# Tuning a minibinder against a bacterial SH3 domain-containing protein

The starting design is a 63-residue helical minibinder with no clear seat on its target, an SH3 domain-containing protein from Gammaproteobacteria. Nothing here is measured in a lab: every structure and every outcome is a computer prediction.

The target sequence, possibly one domain of the protein: MKLSLLKLEDKISTPMKILTVIKRHQSNYPHPISFKKGDILSVGRRDEEYEGWLRVTTKDGNEGWAPEQYINVRSRYGIAMENYCAKELDTYVGEQLLVLHELNEWVWVKNSNERCGWVPLKTTK

The starting binder: DAAFEAKLEAIREAAKDYSNLGEALMKQDEENGGNMTDEEFDRFFDRLREAGLIPPSAEDLNR

Predicted complex (target, then binder):
Amino acid sequence: MKLSLLKLEDKISTPMKILTVIKRHQSNYPHPISFKKGDILSVGRRDEEYEGWLRVTTKDGNEGWAPEQYINVRSRYGIAMENYCAKELDTYVGEQLLVLHELNEWVWVKNSNERCGWVPLKTTK
Amino acid sequence: DAAFEAKLEAIREAAKDYSNLGEALMKQDEENGGNMTDEEFDRFFDRLREAGLIPPSAEDLNR
């Protein structure tokens, strides 16, 4: 089975899912990190509030949180296994969000303005 | 040891830019049986950092 078929299969298996915001979320990260598959990252501490989030430093020296599932961690360093952006989305109560991914108690969503970002799952239902 | 240094040089020659180094390392490790320890990876990455090819650690940024 080709790798491309496996990735297509994953995309098809994540049907349209809508969540409703029940608690406002506001991001405090004006310069979210991003990295590409194959980037070497410095890996630091784990987040204490949400399991599965690692503190990383990207090649431009910026720091941020990234899911451990996207990183092949080798002690103090890691290799990015996926493209990733840490951008968070500000929300309002009652807002409906299209879920694209769910990971480590957060969701990567798209809002009605076609903007994407991470939102804590606990702020939605 | 000489095997480590040869592996390091082979990876440097295989990689064209920073975004390729991680893939090159993993392919080289896989070709050699996938037995590289975390300690060996740390040693390799420390050499790359000293050469300026990967980001400084969080400790280096706080200097």
């Amino acid at each position: 089975m080709k790798l491309s078929l496996l990735k297509l299969e994953d995309k098809i298996s994540t049907p349209m899912k809508i969540l409703t915001v029940i608690k406002r979320h506001q991001s405090n990260y004006p310069h979210p990190i991003s990295f590409k598959k194959g980037d070497i990252l410095s890996v630091g501490r784990r987040d204490e509030e949400y399991e599965g989030w690692l503190r990383v430093t990207t090649k431009d020296g910026n720091e941020g949180w990234a899911p451990e599932q996207y990183i092949n961690v080798r002690s103090r360093y890691g290799i990015a296994m996926e493209n990733y952006c840490a951008k968070e989305l500000d929300t309002y109560v009652g807002e409906q969000l299209l879920v694209l991914h769910e990971l480590n108690e957060w969701v990567w969503v798209k809002n009605s303005n076609e903007r994407c970002g991470w939102v804590p799952l606990k702020t939605t239902k | 040891d000489a095997a480590f240094e040869a592996k390091l040089e082979a990876i440097r020659e295989a990689a064209k830019d920073y975004s390729n180094l991680g893939e090159a390392l993993m392919k080289q490790d896989e070709e050699n049986g996938g037995n590289m320890t975390d300690e060996e990876f740390d040693r390799f990455f420390d050499r790359l950092r000293e050469a300026g090819l990967i980001p400084p650690s969080a400790e280096d940024l706080n200097r």

Each variant mutates the incumbent, the best binder so far, and is compared with it.

## 1. M26->L

A flexible methionine in helix 2 becomes a branched leucine. With the binder unplaced, M26 has no known partners. The swap is computed to be neutral. The pose remains uncertain, and the starting design stays.

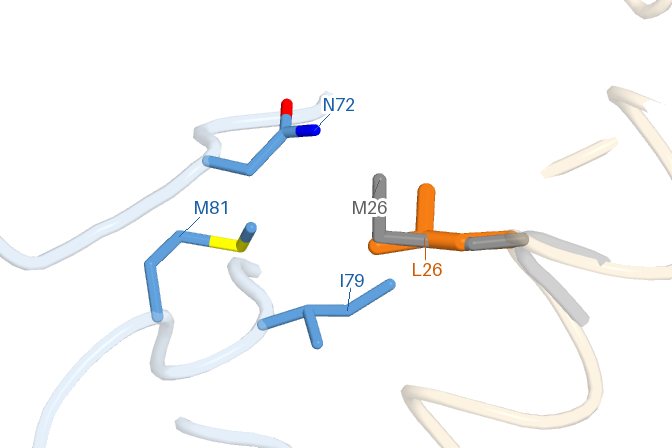
M26->L near target N72, I79 and M81, with the old side chain gray, the new one orange and target residues blue. Only one of the repeated predictions is pictured each time, with dashes for its possible hydrogen bonds; the description keeps to bonds found in a majority of the models.

## 2. S19->A/L25->V/L61->Y

Helix 2 loses a hydroxyl and has a leucine shortened, while helix 4 gains an aromatic ring. None of the old residues has an assignable contact. Again the computed result is about level, with no dependable pose, so the incumbent holds.

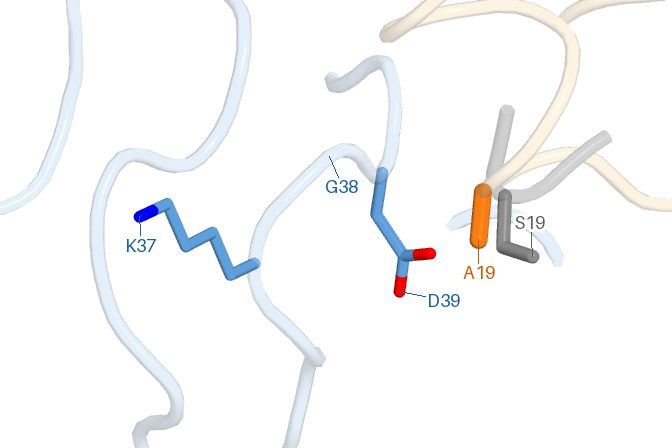
S19->A with target K37, G38 and D39.

## 3. F41->Q/F45->L

Two phenylalanines in helix 3, their partners still unknown, give way to an amide and a smaller hydrophobe. This is computed to be unfavorable and is dropped. Losing both rings may weaken the helix's nonpolar face, but there is no reliable pose to check that against.

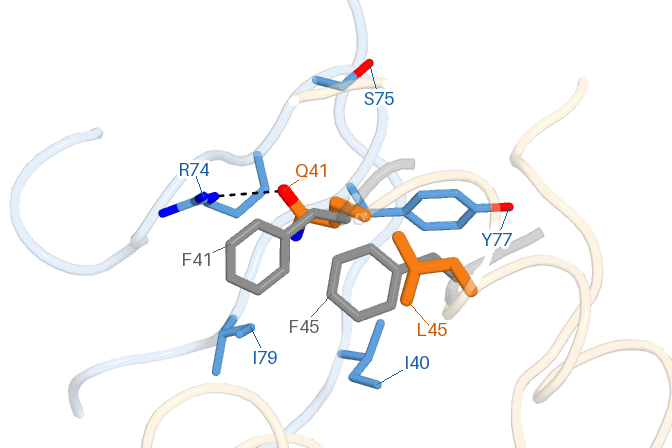
F41->Q/F45->L with target I40, R74 and Y77.

## 4. S19->R/D38->I

Helix 2 gains a positive charge and helix 3 trades an acid for a hydrophobe, both at positions without established contacts. The pair is computed to make little difference. The binder is still adrift, and neither mutation is kept.

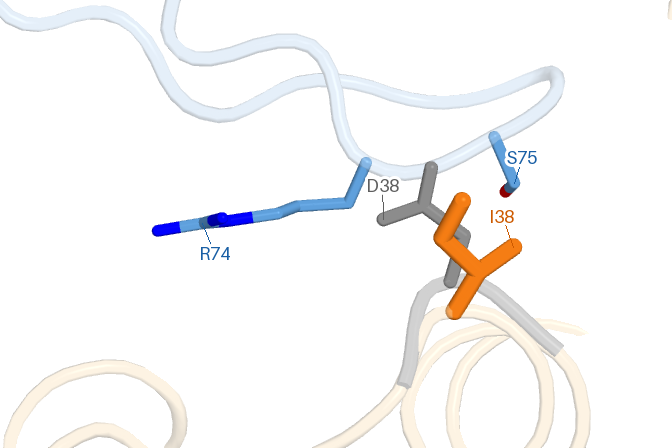
D38->I beside target R74 and S75.

## 5. S19->K/L48->R/R49->E

These mutations add positive charges to helices 2 and 3 and reverse the charge at position 49. The old residues have no defined partners. Computed to be unfavorable, the trio is discarded. No trustworthy pose emerges to explain why.

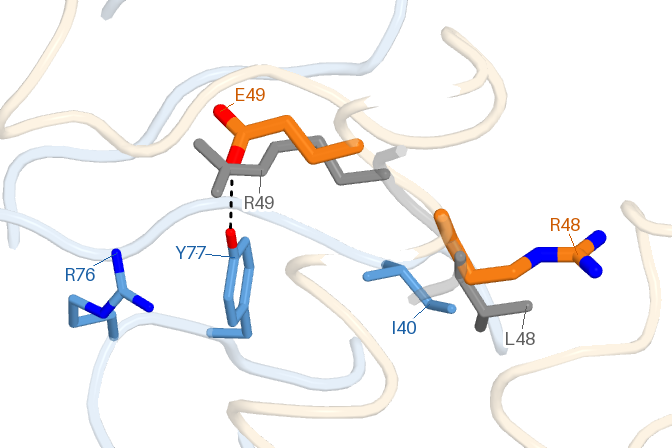
L48->R/R49->E with target I40, R76 and Y77.

## 6. N20->S

An asparagine early in helix 2, likewise without known contacts, shrinks to serine. The effect is computed to be strongly favorable, and this variant becomes the incumbent.

The binder now settles against the target strands carrying I40 and R74. Yet S20 makes no lasting contact with the target, so the contacts do not explain the gain. Serine may help shape the start of helix 2, positioning its neighbors.

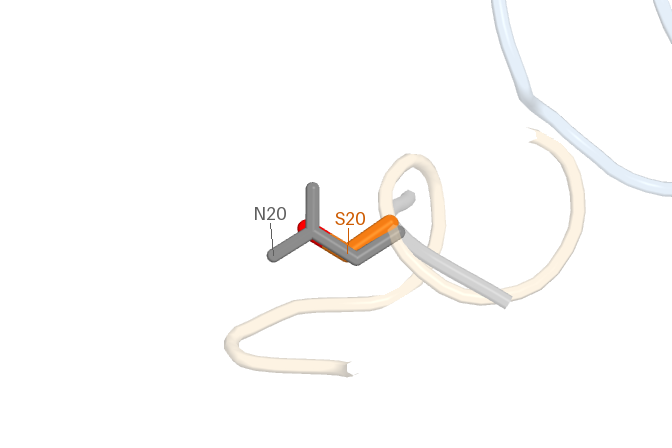
N20->S, with no target residue close enough to draw.

## 7. Y18->W/S19->D/R49->K

In helix 2, Y18 lies against target D39, I40 and K59 and hydrogen bonds to the I40 backbone. S19 rests on target G38 and hydrogen bonds to D39. In helix 3, R49 sits near the like-charged target R76.

Together the mutations are computed to be highly unfavorable, and the incumbent stays. The defined pose disappears. Tryptophan lacks the tyrosine hydroxyl, and aspartate would put a negative charge beside target D39; either could be responsible.

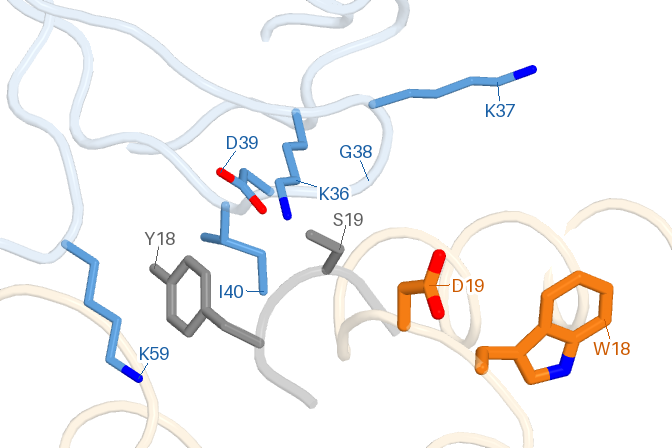
Y18->W/S19->D, with the variant laid onto the earlier design's pose, near target G38, D39, I40 and K59.

## 8. F41->L/A58->E

The F41 ring leans on target R74, while A58 in helix 4 makes a backbone hydrogen bond to target S42. This pair is also computed to be very unfavorable and is rejected. The binder loses its seat, perhaps because leucine offers the arginine no flat face, or because glutamate crowds a close backbone approach.

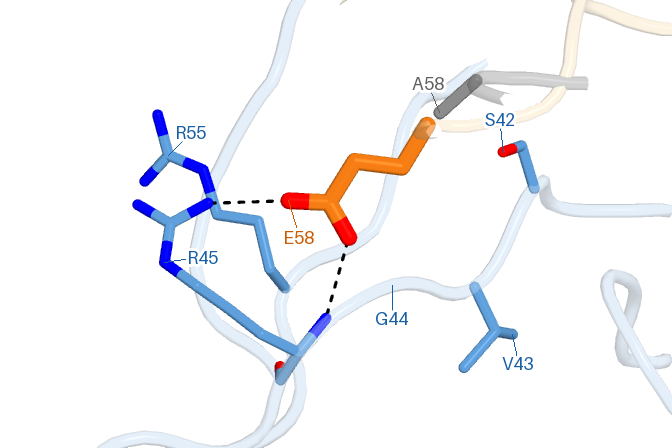
A58->E with target S42, V43 and G44.

## 9. D29->Q/F41->L/D60->H

All three old residues engage target arginines. D29 forms a salt bridge with R74, F41 lies against that same residue, and D60 pairs with R76.

The combination is computed to be sharply unfavorable, leaving the incumbent in place. Once more the pose dissolves. F41->L is common to this variant and the previous one, which casts suspicion on it without isolating it.

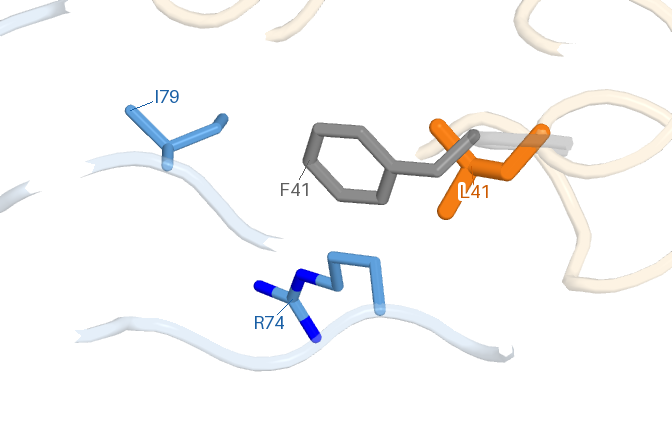
F41->L near target R74 and I79.

## 10. M26->F/F45->H

M26 touches target N72 and I79, and F45 nestles among target I40, R74 and Y77. Replacing both is computed to be unfavorable by a wide margin, so neither change survives. No clear placement remains. Histidine may be too polar for that largely nonpolar patch, or a rigid ring may fit poorly at position 26.

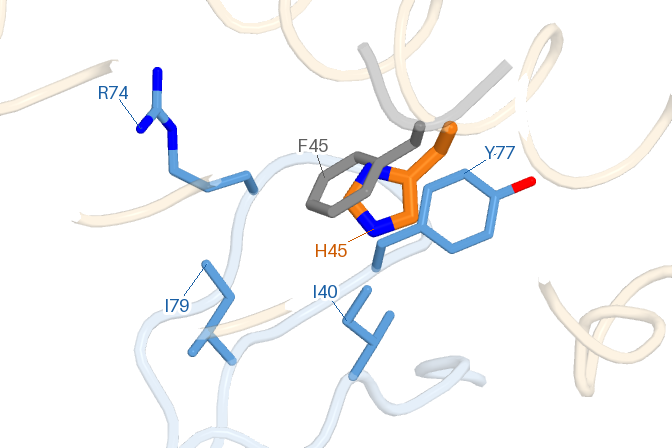
F45->H among target I40, R74, Y77 and I79.

## 11. Y18->K/E23->R

Y18, which spans target D39, I40 and K59, becomes lysine. E23, which only grazes target K37 and G38, becomes arginine. The computed outcome is strongly unfavorable, and the variant is set aside.

K18 holds no steady contact, and R23 merely brushes target G38. Binder S19 and M26 also lose their contacts with target G38 and N72, respectively. The missing tyrosine is the likelier cause, since lysine cannot cover I40 as a ring does and may be repelled by target K59.

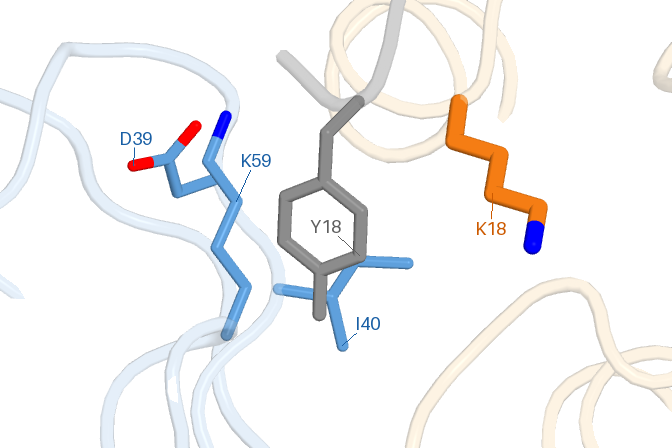
Y18->K with target D39, I40 and K59.

## 12. M26->L/D29->N/N35->K

M26 contacts target N72 and I79, D29 pairs with target R74, and the loop residue N35 has no steady partner. This set is computed to be favorable, and all three mutations enter the incumbent.

L26 now meets target I79 and M81, a nonpolar pair that suits leucine. N29 gives up the salt bridge and only skims R74, while K35 stays off the interface. Better packing is plausible, but the credit cannot be divided, and M26->L alone was neutral in the unplaced starting design.

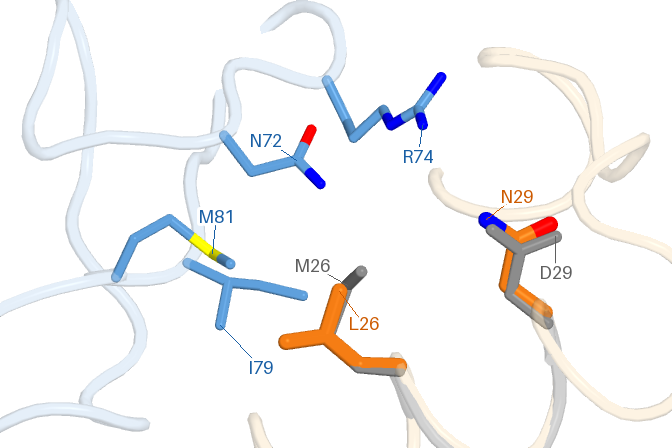
M26->L/D29->N with target N72, R74, I79 and M81.

## 13. S19->G/E39->A/L48->M

S19 sits against target G38 and hydrogen bonds to target D39. In helix 3, binder E39 has no regular partner and L48 lightly touches target I40. The three changes are computed to be heavily unfavorable and are not kept.

G19 loses its contacts, while A39 and M48 engage the target no more than their predecessors. Binder Y18 lets go of target D39 and I40. New contacts, from binder S20 and E23 to target G38 and from binder R49 to target Y77, do not compensate. Removing the serine probably unsettles the neighboring tyrosine.

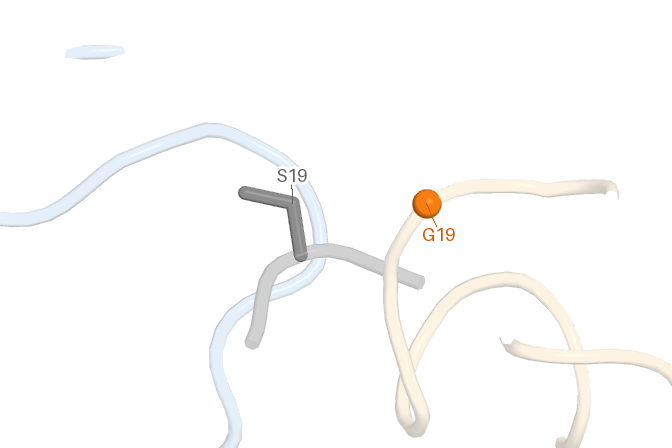
S19->G, with the old binder laid onto the new pose and no target residue close enough to draw.

## 14. E31->A

E31, in helix 2, has no persistent target contact. Trimming it is computed to be roughly neutral, so the incumbent stands. A31 also stays clear of the target. Elsewhere, binder E59 loses a salt bridge with target R76, apparently at little cost.

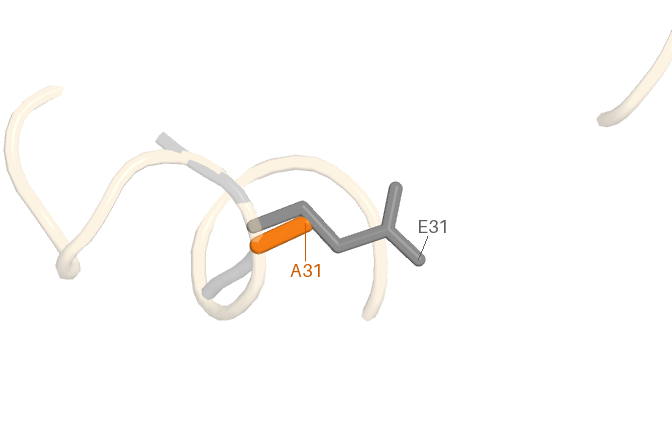
E31->A, with no target residue near enough to show.

## 15. R12->L/D60->E

R12 in helix 1 makes no steady target contact, and D60 now only brushes target Y77. The pair is computed to be favorable and is carried forward.

L12 remains off the interface and E60 still just grazes Y77, so the benefit looks indirect. Binder L21 gains contact with target I40, and binder P56 gains a backbone hydrogen bond to target S42, while binder E59 parts from target R76. A small reseating may explain the result, though neither mutation is tested alone.

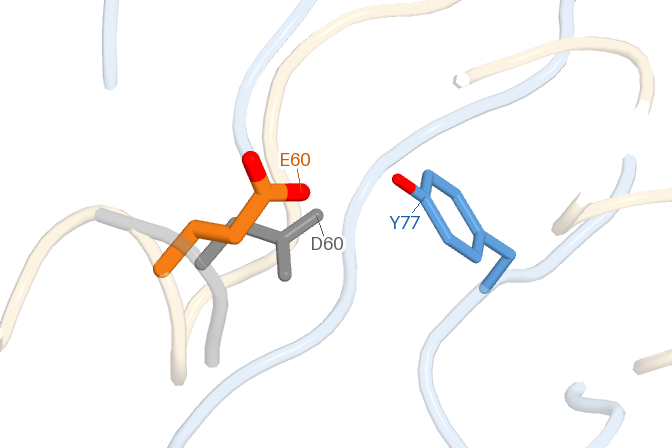
D60->E beside target Y77.

## 16. S19->Q/L61->Y

S19 still contacts target G38 and hydrogen bonds to D39, whereas L61 makes only glancing contact with target T57 and E63. These mutations are computed to be strongly unfavorable, and the incumbent is retained.

Y61 rests against target E63, but Q19 has no stable partner. Glutamine is probably too long to reproduce serine's close hydrogen bond. Some earlier variants replacing S19 were neutral, but they had no pose to lose.

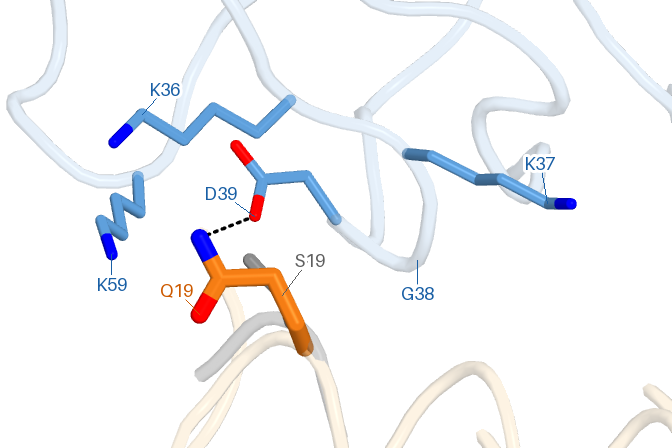
S19->Q with target K37, G38, D39 and K59.

## What this target wants

The best design overall is variant 15, carrying R12->L/N20->S/M26->L/D29->N/N35->K/D60->E. It is computed to be far more favorable than the start, with a confidently predicted interface.

Its sequence: DAAFEAKLEAILEAAKDYSSLGEALLKQNEENGGKMTDEEFDRFFDRLREAGLIPPSAEELNR

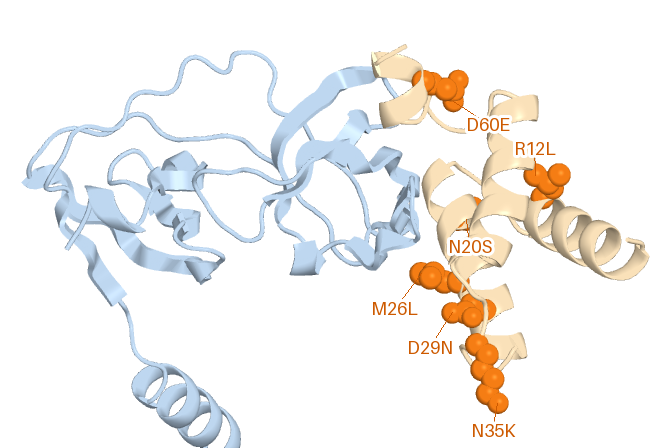
The final complex, with the target pale blue, the binder pale orange and side chains that differ from the start as orange spheres.

Along the target's G38 to I40 strand, the predictions favor tyrosine at binder position 18 and a small hydrogen-bonding serine at 19. Binder G22 approaches closely enough for a backbone-to-backbone hydrogen bond with target G38. Serine at 20 is the one substitution shown to help on its own, despite lacking a steady contact.

The modelled interface also relies on nonpolar side chains. Binder L21, F45 and I54 cover target I40, L25 and L26 meet target I79, and the F41 and F45 rings lie against target R74.

Acids complement the target's arginines, with binder D38 pairing with R74, and binder D42 and D46 with R76, although the salt bridges from positions 29 and 59 appear expendable. Binder P55 through A58 add backbone hydrogen bonds to target S42 and Y77.

The predictions argue against replacing Y18, S19, F41 or F45. Once a pose exists, every variant that alters one of them fares much worse, though always alongside other mutations.